# Shaping a nanobody against a Lysobacter DUF1579 protein

The target is a DUF1579 domain-containing protein from Lysobacter.

Target sequence: MSLKLILFGLAAMATASTALAVDPWTTGGLNTPANHIVGLWRTQAAVGPCGSGQTPIQIRNTLQFHAGGTLVESVPPGIPRVEGLGTWKYNPDTRQWRLHLLFDWWLPDGSYDGYSTVDRKLLMSNDGKRIAGPVRSVRYAANGSVIAELCGHAVSTRQ

Starting nanobody, numbered sequentially along the chain: QVQLQESGGGLVQAGGSLRLSCAASGHTSSISGVGWFRQAPGKEREFVGAINLILDTTSYADSVKDRFTISRDNAKNTVYLEMNNLKPEDTAVYYCAAKKRPLYFLSNESDYDYWGQGTQVTVSS

Predicted complex (target, then binder):
């Protein structure tokens, strides 16, 4: 009696709401080209001071990309930073992704020591199993001054 | 509030070995890395190698790579520089230094907050 009217009314309202509630602000569905990056990735990066010829250091971590344009970057245990949190976007004209990560640093005594940003531009391999591109990372002291700027290249492999 | 004391320097013949020690005292929990630097007469101080105490990783200047090894003994708050196959050009005053701020690159001496007094290493030909 009332349950049938509720279901019919909800279906009619859902149909009207779908037509009226189309949100132009979206990160896309899972089966879009942008969301091909969604998932779990293992990264190896080689980075050094920007503009130097110094031998780069090797950094390994795990990235998890989420539908909706967010991601998390892991860090090895014992490093006095937190996991990186960030956003990603896709450009369908170039078929590239960009990500922007932020993470905080702590001194060994547990006091706050500023933060880093990481920017990567990514191109995916034809088989969808690798993403690669340039990396730029800037470390800021707690007062906002630049402590270090690292540049390099990273490759991430789909898990 | 960290004091550093080097020891183990001395005279050694070319091809010989020495082990330097850097003993830390005071607020040693506040340090994230230890570096070794050296200064030969008439030259600028140069990076030798370092240990990242958080990552437990080491790095070395190219001139000493494969000959020098850095290790640590946490129970003694001591970092070691083991120098093998010594050459006359390794003759210098060796300094240990400690830093509070965790950084990936440990070769920049301006990042170090605490310094030892140095120990002389002399390699005769």
């Amino acid at each position: 009696m009332s349950l049938k009217l509720i279901l019919f009314g909800l279906a009619a309202m859902a149909t009207a709401s779908t037509a009226l509630a189309v949100d132009p602000w979206t990160t896309g569905g899972l089966n879009t080209p942008a969301n091909h990056i969604v998932g779990l990735w293992r990264t190896q990066a080689a980075v050094g001071p920007c503009g130097s010829g110094q031998t780069p250091i090797q950094i390994r971590n795990t990235l998890q990309f989420h539908a909706g344009g967010t991601l998390v970057e892991s860090v090895p245990p014992g490093i006095p930073r937190v996991e990186g949190l960030g956003t990603w976007k896709y450009n369908p004209d170039t078929r590239q992704w960009r990500l922007h990560l932020l993470f905080d640093w702590w001194l060994p005594d547990g006091s706050y020591d500023g933060y880093s940003t990481v920017d990567r531009k990514l191109l995916m391999s034809n088989d969808g199993k690798r993403i690669a591109g340039p990396v730029r990372s800037v470390r800021y002291a707690a007062n906002g001054s630049v402590i270090a700027e690292l540049c390099g290249h990273a490759v991430s492999t789909r898990q | 509030q960290v004091q550093l004391q080097e020891s183990g320097g001395g005279l050694v013949q070319a091809g010989g070995s020495l082990r330097l020690s850097c003993a830390a005292s005071g607020h040693t929990s506040s340090i994230s890395g230890v570096g070794w630097f050296r200064q030969a007469p008439g030259k600028e101080r140069e990076f030798v190698g370092a240990i990242n105490l958080i990552l437990d990783t080491t790095s070395y200047a190219d001139s000493v790579k494969d000959r020098f090894t850095i290790s640590r003994d946490n129970a003694k708050n001591t970092v070691y520089l083991e120098m093998n196959n010594l050459k006359p050009e390794d003759t210098a005053v060796y300094y240990c230094a400690a830093k509070k701020r965790p950084l990936y690159f440990l070769s920049n001496e301006s990042d170090y907050d605490y310094w030892g007094q140095g120990t002389q290493v002399t390699v005769s030909s």

All structures and binding changes here are computed predictions, not measurements.

## CDR2 and CDR3 on the target's loops and strands

Trial 1 is p.Ile54Trp + p.Lys100Arg. The binder's Ile54, in CDR2, rests on the target loop of Gly78, Ile79 and Pro80, while its Lys100, in CDR3, grazes Leu107 and Pro108. What this pair does to predicted binding is strengthen it, and the variant becomes the incumbent, the best design so far. Trp54 lies against Ile79, Pro80 and the target's Trp105; Arg100 packs on Leu107 and forms a salt bridge with Asp109. Either the broader nonpolar surface or the charge pairing could be responsible.

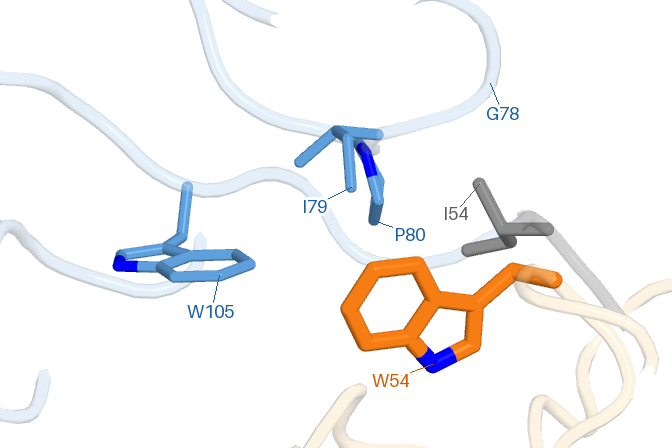
The p.Ile54Trp swap near target Gly78, Ile79, Pro80 and Trp105, with the old side chain gray, the new one orange and target residues blue. In every panel, a dashed line is a polar contact in that particular model; the text follows the consensus of the predictions, so the two can differ.

Trial 2, p.Phe105Asn, changes a CDR3 ring that covers the target's strand residues Gly48, Pro49, Ile57 and Leu150. Bearing this swap, the binder is predicted to bind far less strongly. The model cannot place it reliably, so its contacts are uncertain. A small polar amide is probably a poor cover for this nonpolar patch.

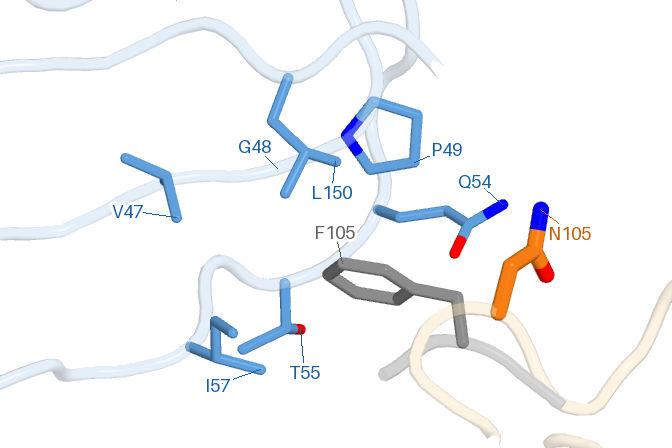
The p.Phe105Asn variant laid onto the earlier pose, near target Gly48, Pro49, Ile57 and Leu150.

Trial 3 is p.Pro102Phe. This CDR3 proline touches the target's Pro80 and Trp105, and its backbone hydrogen-bonds to Arg139. Predicted target binding is enhanced, and the mutant is the new incumbent. Phe102 keeps those contacts and adds Ile79, so the larger ring likely fills this hydrophobic site better. Elsewhere, the binder's Leu55 picks up Gly78, and its Tyr104 loses the target's Trp105.

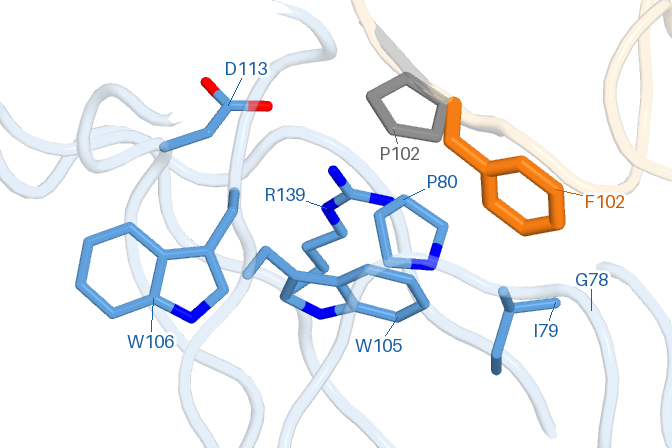
The p.Pro102Phe swap among target Ile79, Pro80, Trp105 and Arg139.

Trial 4, p.Phe105Ile, returns to the ring over Gly48, Pro49, Ile57 and Leu150. What it does to modelled binding is weaken it greatly. Ile105 reaches only Pro49 and Ile57. Hydrophobicity alone seems insufficient: a short, branched side chain cannot span what a flat ring does.

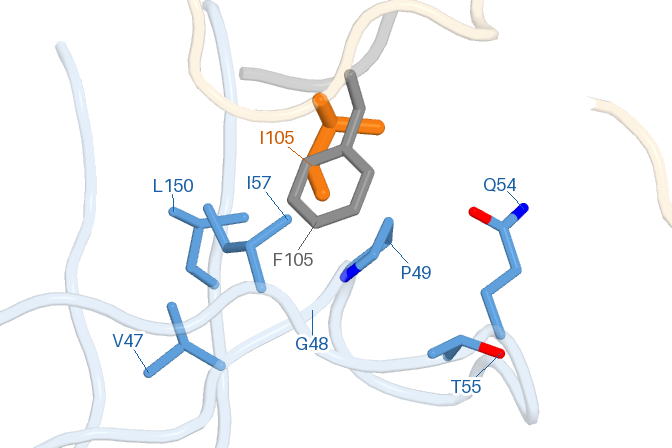
The p.Phe105Ile swap near target Gly48, Pro49, Ile57 and Leu150.

## Around Pro108 and Arg139

Trial 5 is p.Ile31Phe, at a CDR1 residue that just brushes the target's Pro108. With this swap, the binder is expected to bind with about the same strength, and the incumbent stays. Phe31 makes the same glancing contact, so the ring apparently finds nothing more to cover.

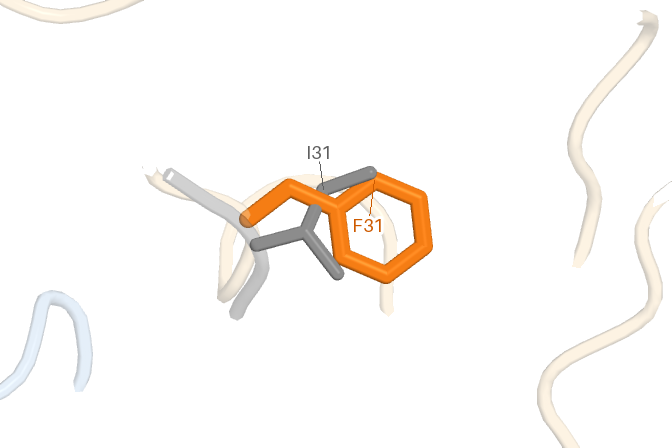
The p.Ile31Phe swap, with no target residue close enough to draw.

Trial 6, p.Ser30Ile, changes the neighboring binder residue, also at the fringe of Pro108. The mutant's predicted binding is essentially preserved, and the swap is not kept. Ile30 skims Pro108 and Asp109, probably too lightly to matter. The binder's Leu55 loses Gly78, a contact that also vanishes in several later trials with differing outcomes and so explains little.

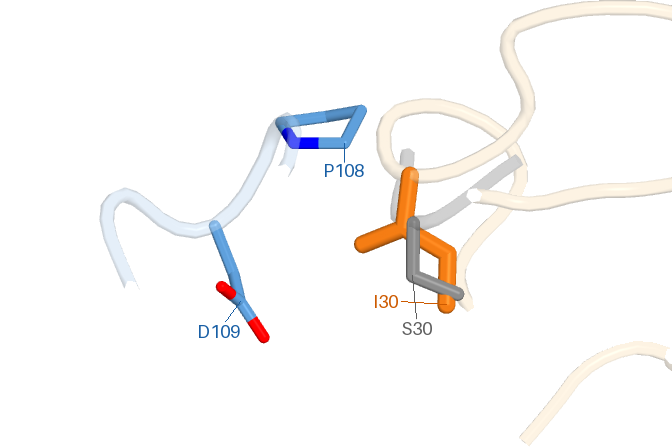
The p.Ser30Ile swap beside target Pro108 and Asp109.

Trial 7 is p.Leu103Tyr, in CDR3, where the leucine lightly touches the target's Arg139 and Ile147. What the swap does to computed binding is weaken it. Tyr103 only grazes Arg139. The bulkier ring may fit poorly, but such faint contacts do not really explain the loss.

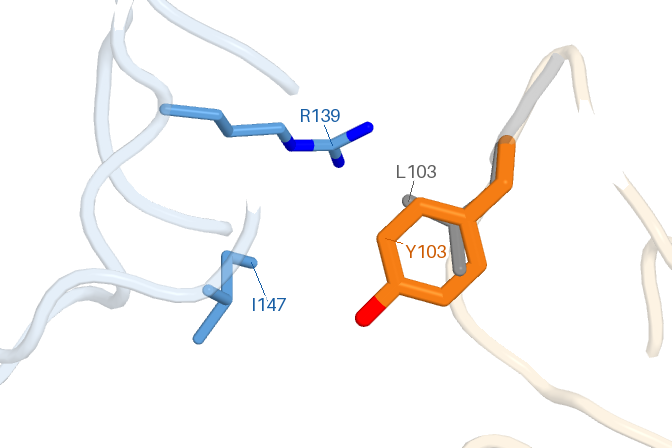
The p.Leu103Tyr swap beside target Arg139 and Ile147.

Trial 8, p.Arg100Tyr, replaces the binder arginine that packs on Leu107 and pairs with Asp109. Bearing tyrosine, the binder is predicted to bind less strongly. Tyr100 packs on Leu107 and Pro108 and hydrogen-bonds to Asp109. A positive charge may suit this acidic neighbor better than a neutral hydroxyl does, even when the ring adds packing.

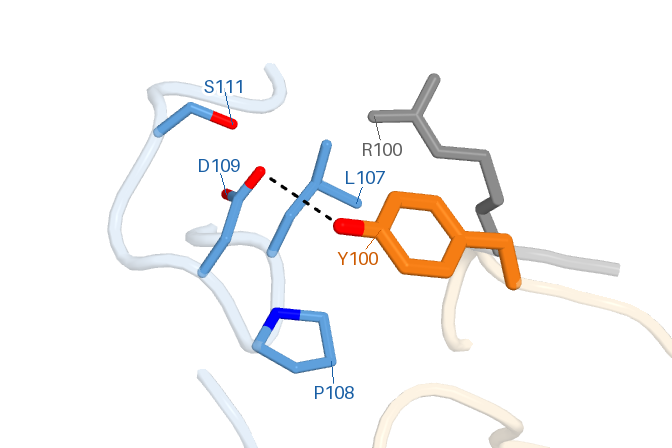
The p.Arg100Tyr swap against target Leu107, Pro108 and Asp109.

Trial 9 is p.Ser29Asn + p.Ser30Ala; both CDR1 serines sit at the edge of the target's Pro108. The double mutant's modelled binding is about the same, and the incumbent stands. Asn29 and Ala30 touch Pro108 just as faintly, which suggests that this stretch contributes little.

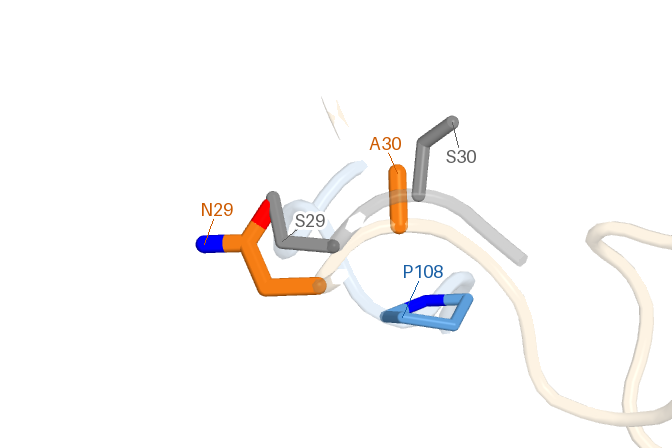
The p.Ser29Asn + p.Ser30Ala swaps near target Pro108.

## The patch around Pro49 and Ile57

Trial 10 is p.Tyr104Phe + p.Phe105Leu. The binder's Tyr104 lies on the strand residues Ile57 and Ile59, and its Phe105 on Gly48, Pro49, Ile57 and Leu150. What the pair does to predicted binding is weaken it. Phe104 keeps both isoleucines and adds Ile79 and Leu150, while Leu105 holds only Pro49. Trial 4 makes the lost ring at 105 the likelier cause, although neither swap is tested alone.

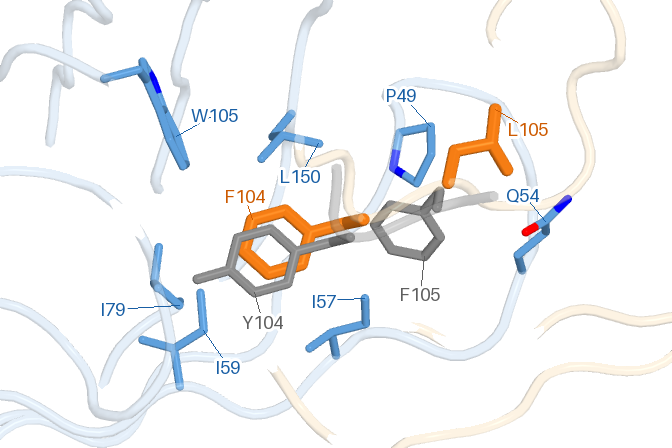
The p.Tyr104Phe + p.Phe105Leu swaps among target Pro49, Ile57, Ile59, Ile79 and Leu150.

Trial 11, p.Ser107Phe, alters a CDR3 serine in slight contact with the target's loop residue Gln54. Carrying this swap, the binder is expected to bind with roughly unchanged strength, so it is not adopted. Phe107 does pack on Pro49 and Gln54. Perhaps this edge is too exposed for extra packing to pay off.

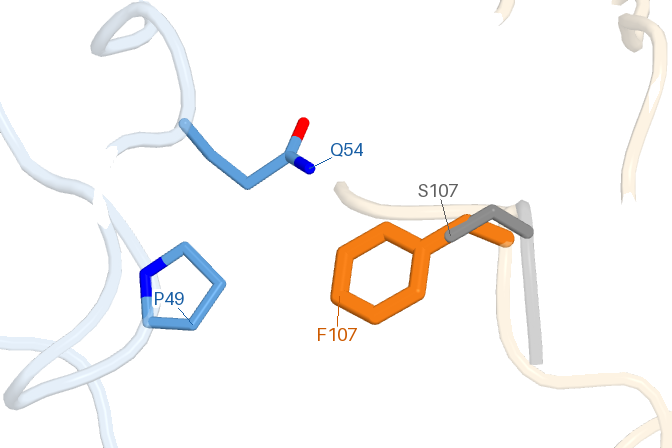
The p.Ser107Phe swap beside target Pro49 and Gln54.

## The Gly78 loop and the charged sites

Trial 12 is p.Leu55Phe, in CDR2, where the leucine sits against the target's Gly78 and Ile79. The mutant's predicted binding is diminished. Phe55 keeps Gly78 but loses Ile79, although the binder's Tyr104 regains the target's Trp105. A rigid ring probably nestles against this loop less well than leucine.

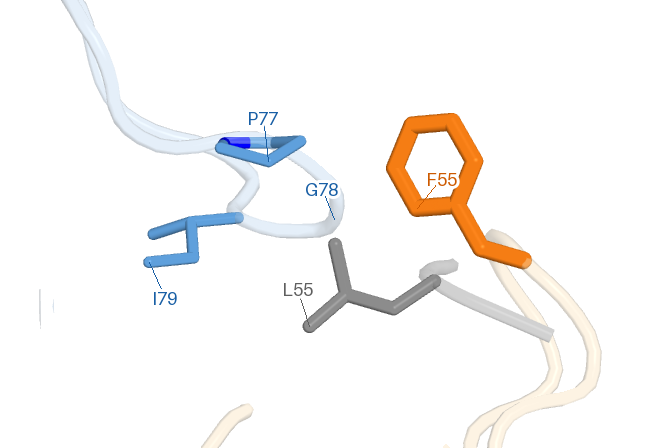
The p.Leu55Phe swap, with the old binder laid onto the new pose, near target Pro77, Gly78 and Ile79.

Trial 13 is p.Arg101Trp. This CDR3 arginine forms a salt bridge with the target's Asp113 and packs on that residue, Ile147 and Arg139, despite the latter's like charge. What the swap does to modelled binding is weaken it severely, and no trustworthy bound arrangement emerges. Losing the salt bridge, adding a bulky ring, or both probably outweigh any relief from charge repulsion.

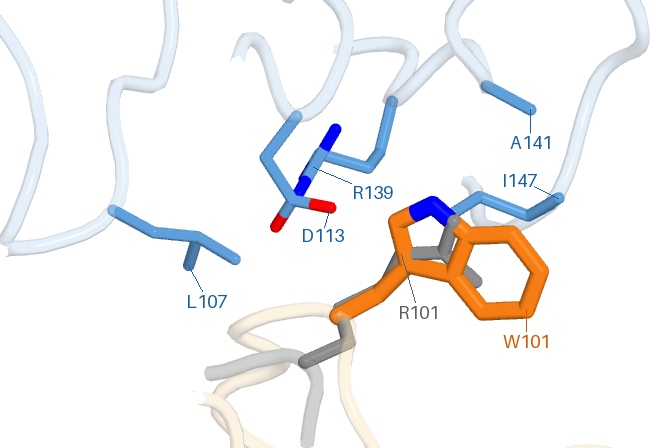
The p.Arg101Trp swap near target Asp113, Arg139 and Ile147.

Trial 14 is p.Trp54Val + p.Arg100Lys. In the incumbent, Trp54 packs on the target's Gly78, Pro80 and Pro108, and Arg100 engages Leu107 and Asp109. Bearing both swaps, the binder is predicted to bind about as strongly, and the incumbent is retained. Val54 only skims Gly78 and Ile79, and Lys100 skims Leu107 and Pro108 without the salt bridge.

The contacts do not explain this tolerance, which tempers the lesson of trial 1. With Phe102 present, these positions may matter less. Lysine also keeps the positive charge that tyrosine lacks in trial 8.

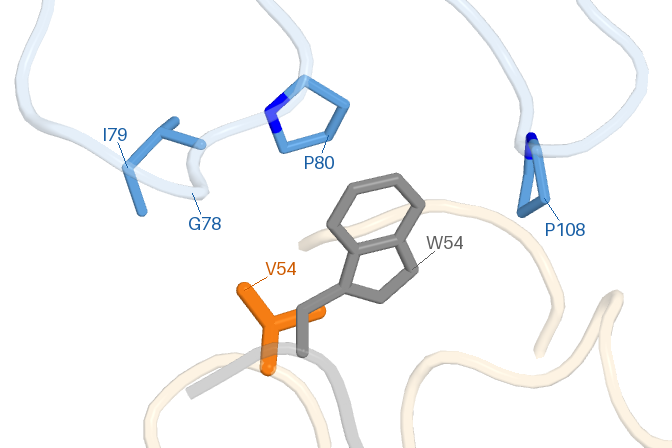
The p.Trp54Val swap near target Gly78, Ile79, Pro80 and Pro108.

## Across the three CDRs

Trial 15 is p.Ser30Trp + p.Phe105Met. The binder's Ser30 grazes Pro108, and its Phe105 spans Gly48, Pro49, Ile57 and Leu150. Computed binding of this mutant is greatly diminished. Trp30 packs on Asp109, while Met105 retains only Pro49. Earlier swaps at 30 make little difference and every variant lacking Phe105 suffers, so methionine is the main suspect, though tryptophan cannot be cleared.

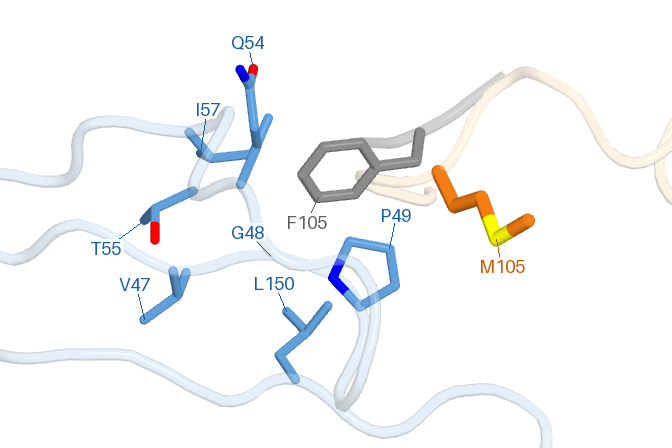
The p.Phe105Met swap near target Gly48, Pro49, Ile57 and Leu150.

Trial 16, p.Leu55Tyr, revisits the binder leucine on Gly78 and Ile79. What it does to predicted binding is weaken it. Tyr55 makes only glancing contact with Pro77, Gly78 and Ile79. Together with trial 12, this suggests that the loop prefers a compact aliphatic partner to an aromatic one.

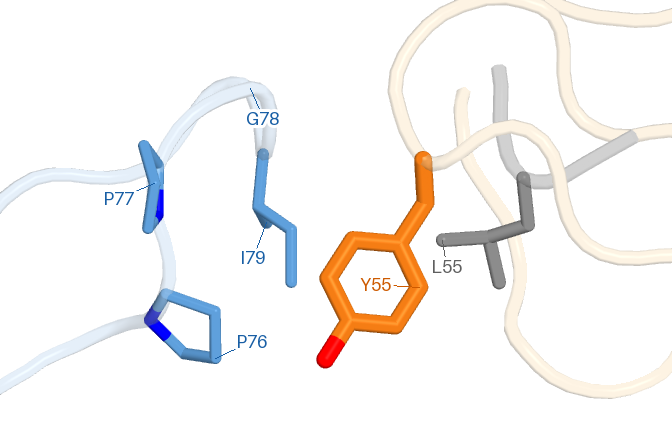
The p.Leu55Tyr swap beside target Pro77, Gly78 and Ile79.

Trial 17 is p.Lys99Ile, at a CDR3 position with no consistent target contact. Bearing isoleucine, the binder is predicted to bind more strongly, and it becomes the incumbent. Ile99 has no stable contact either, so the gain is not explained by the interface. The branched side chain might help hold CDR3 in shape, but that is conjecture.

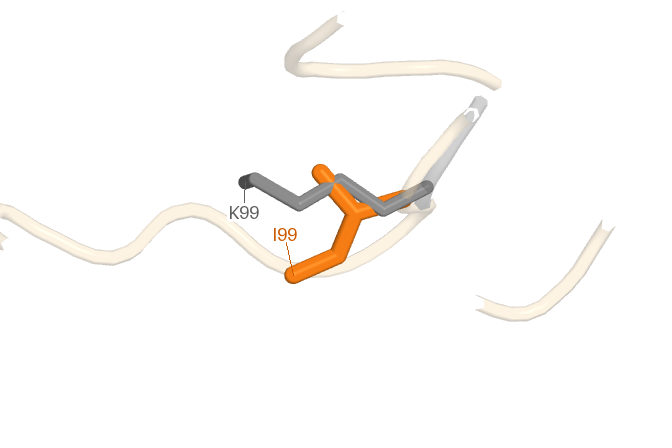
The p.Lys99Ile swap, with no target residue near enough to draw.

Trial 18, p.Tyr104Ile, replaces the binder ring lying on the target's Ile57 and Ile59. The mutant's modelled binding is sharply diminished. Ile104 keeps Ile57 but loses Ile59. Since Phe104 reaches both in trial 10, the length and flat face of an aromatic side chain are probably what is missing.

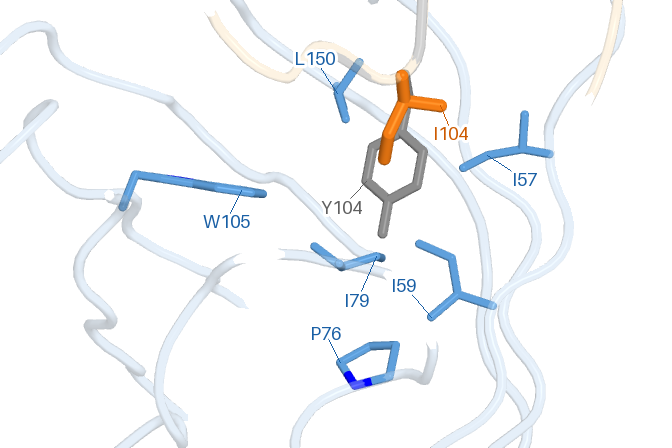
The p.Tyr104Ile swap near target Ile57 and Ile59.

## What this target wants

The best design is the incumbent from trial 17, carrying p.Ile54Trp + p.Lys99Ile + p.Lys100Arg + p.Pro102Phe. It is predicted to bind far more strongly than the start, and its interface is modelled with confidence.

Final sequence: QVQLQESGGGLVQAGGSLRLSCAASGHTSSISGVGWFRQAPGKEREFVGAINLWLDTTSYADSVKDRFTISRDNAKNTVYLEMNNLKPEDTAVYYCAAIRRFLYFLSNESDYDYWGQGTQVTVSS

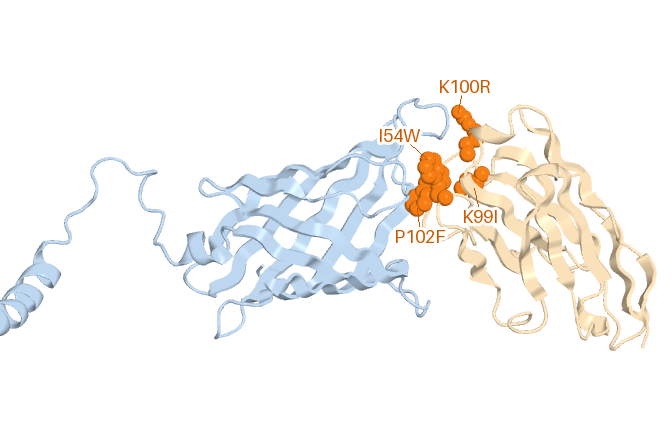
The whole final complex, with the target pale blue, the binder pale orange and the side chains that differ from the start as orange spheres.

The predictions favor an interface carried by CDR3, with aromatic rings on the target's nonpolar surfaces: Phe102 against Ile79, Pro80 and Trp105; Tyr104 across Ile57 and Ile59; and Phe105 over Gly48, Pro49, Ile57 and Leu150. They also favor Arg101 paired with Asp113, a positive side chain at 100 near Asp109, leucine at 55 and 103, and isoleucine over lysine at 99. Tryptophan at 54 suits the Pro80 loop but appears replaceable.

The predictions argue against giving up the rings at 104 and 105, even for other hydrophobic side chains, and against the aromatic swaps tried at 55, 100, 101 and 103. Changes at binder positions 29 to 31 and 107 show no predicted benefit, even where they add contact.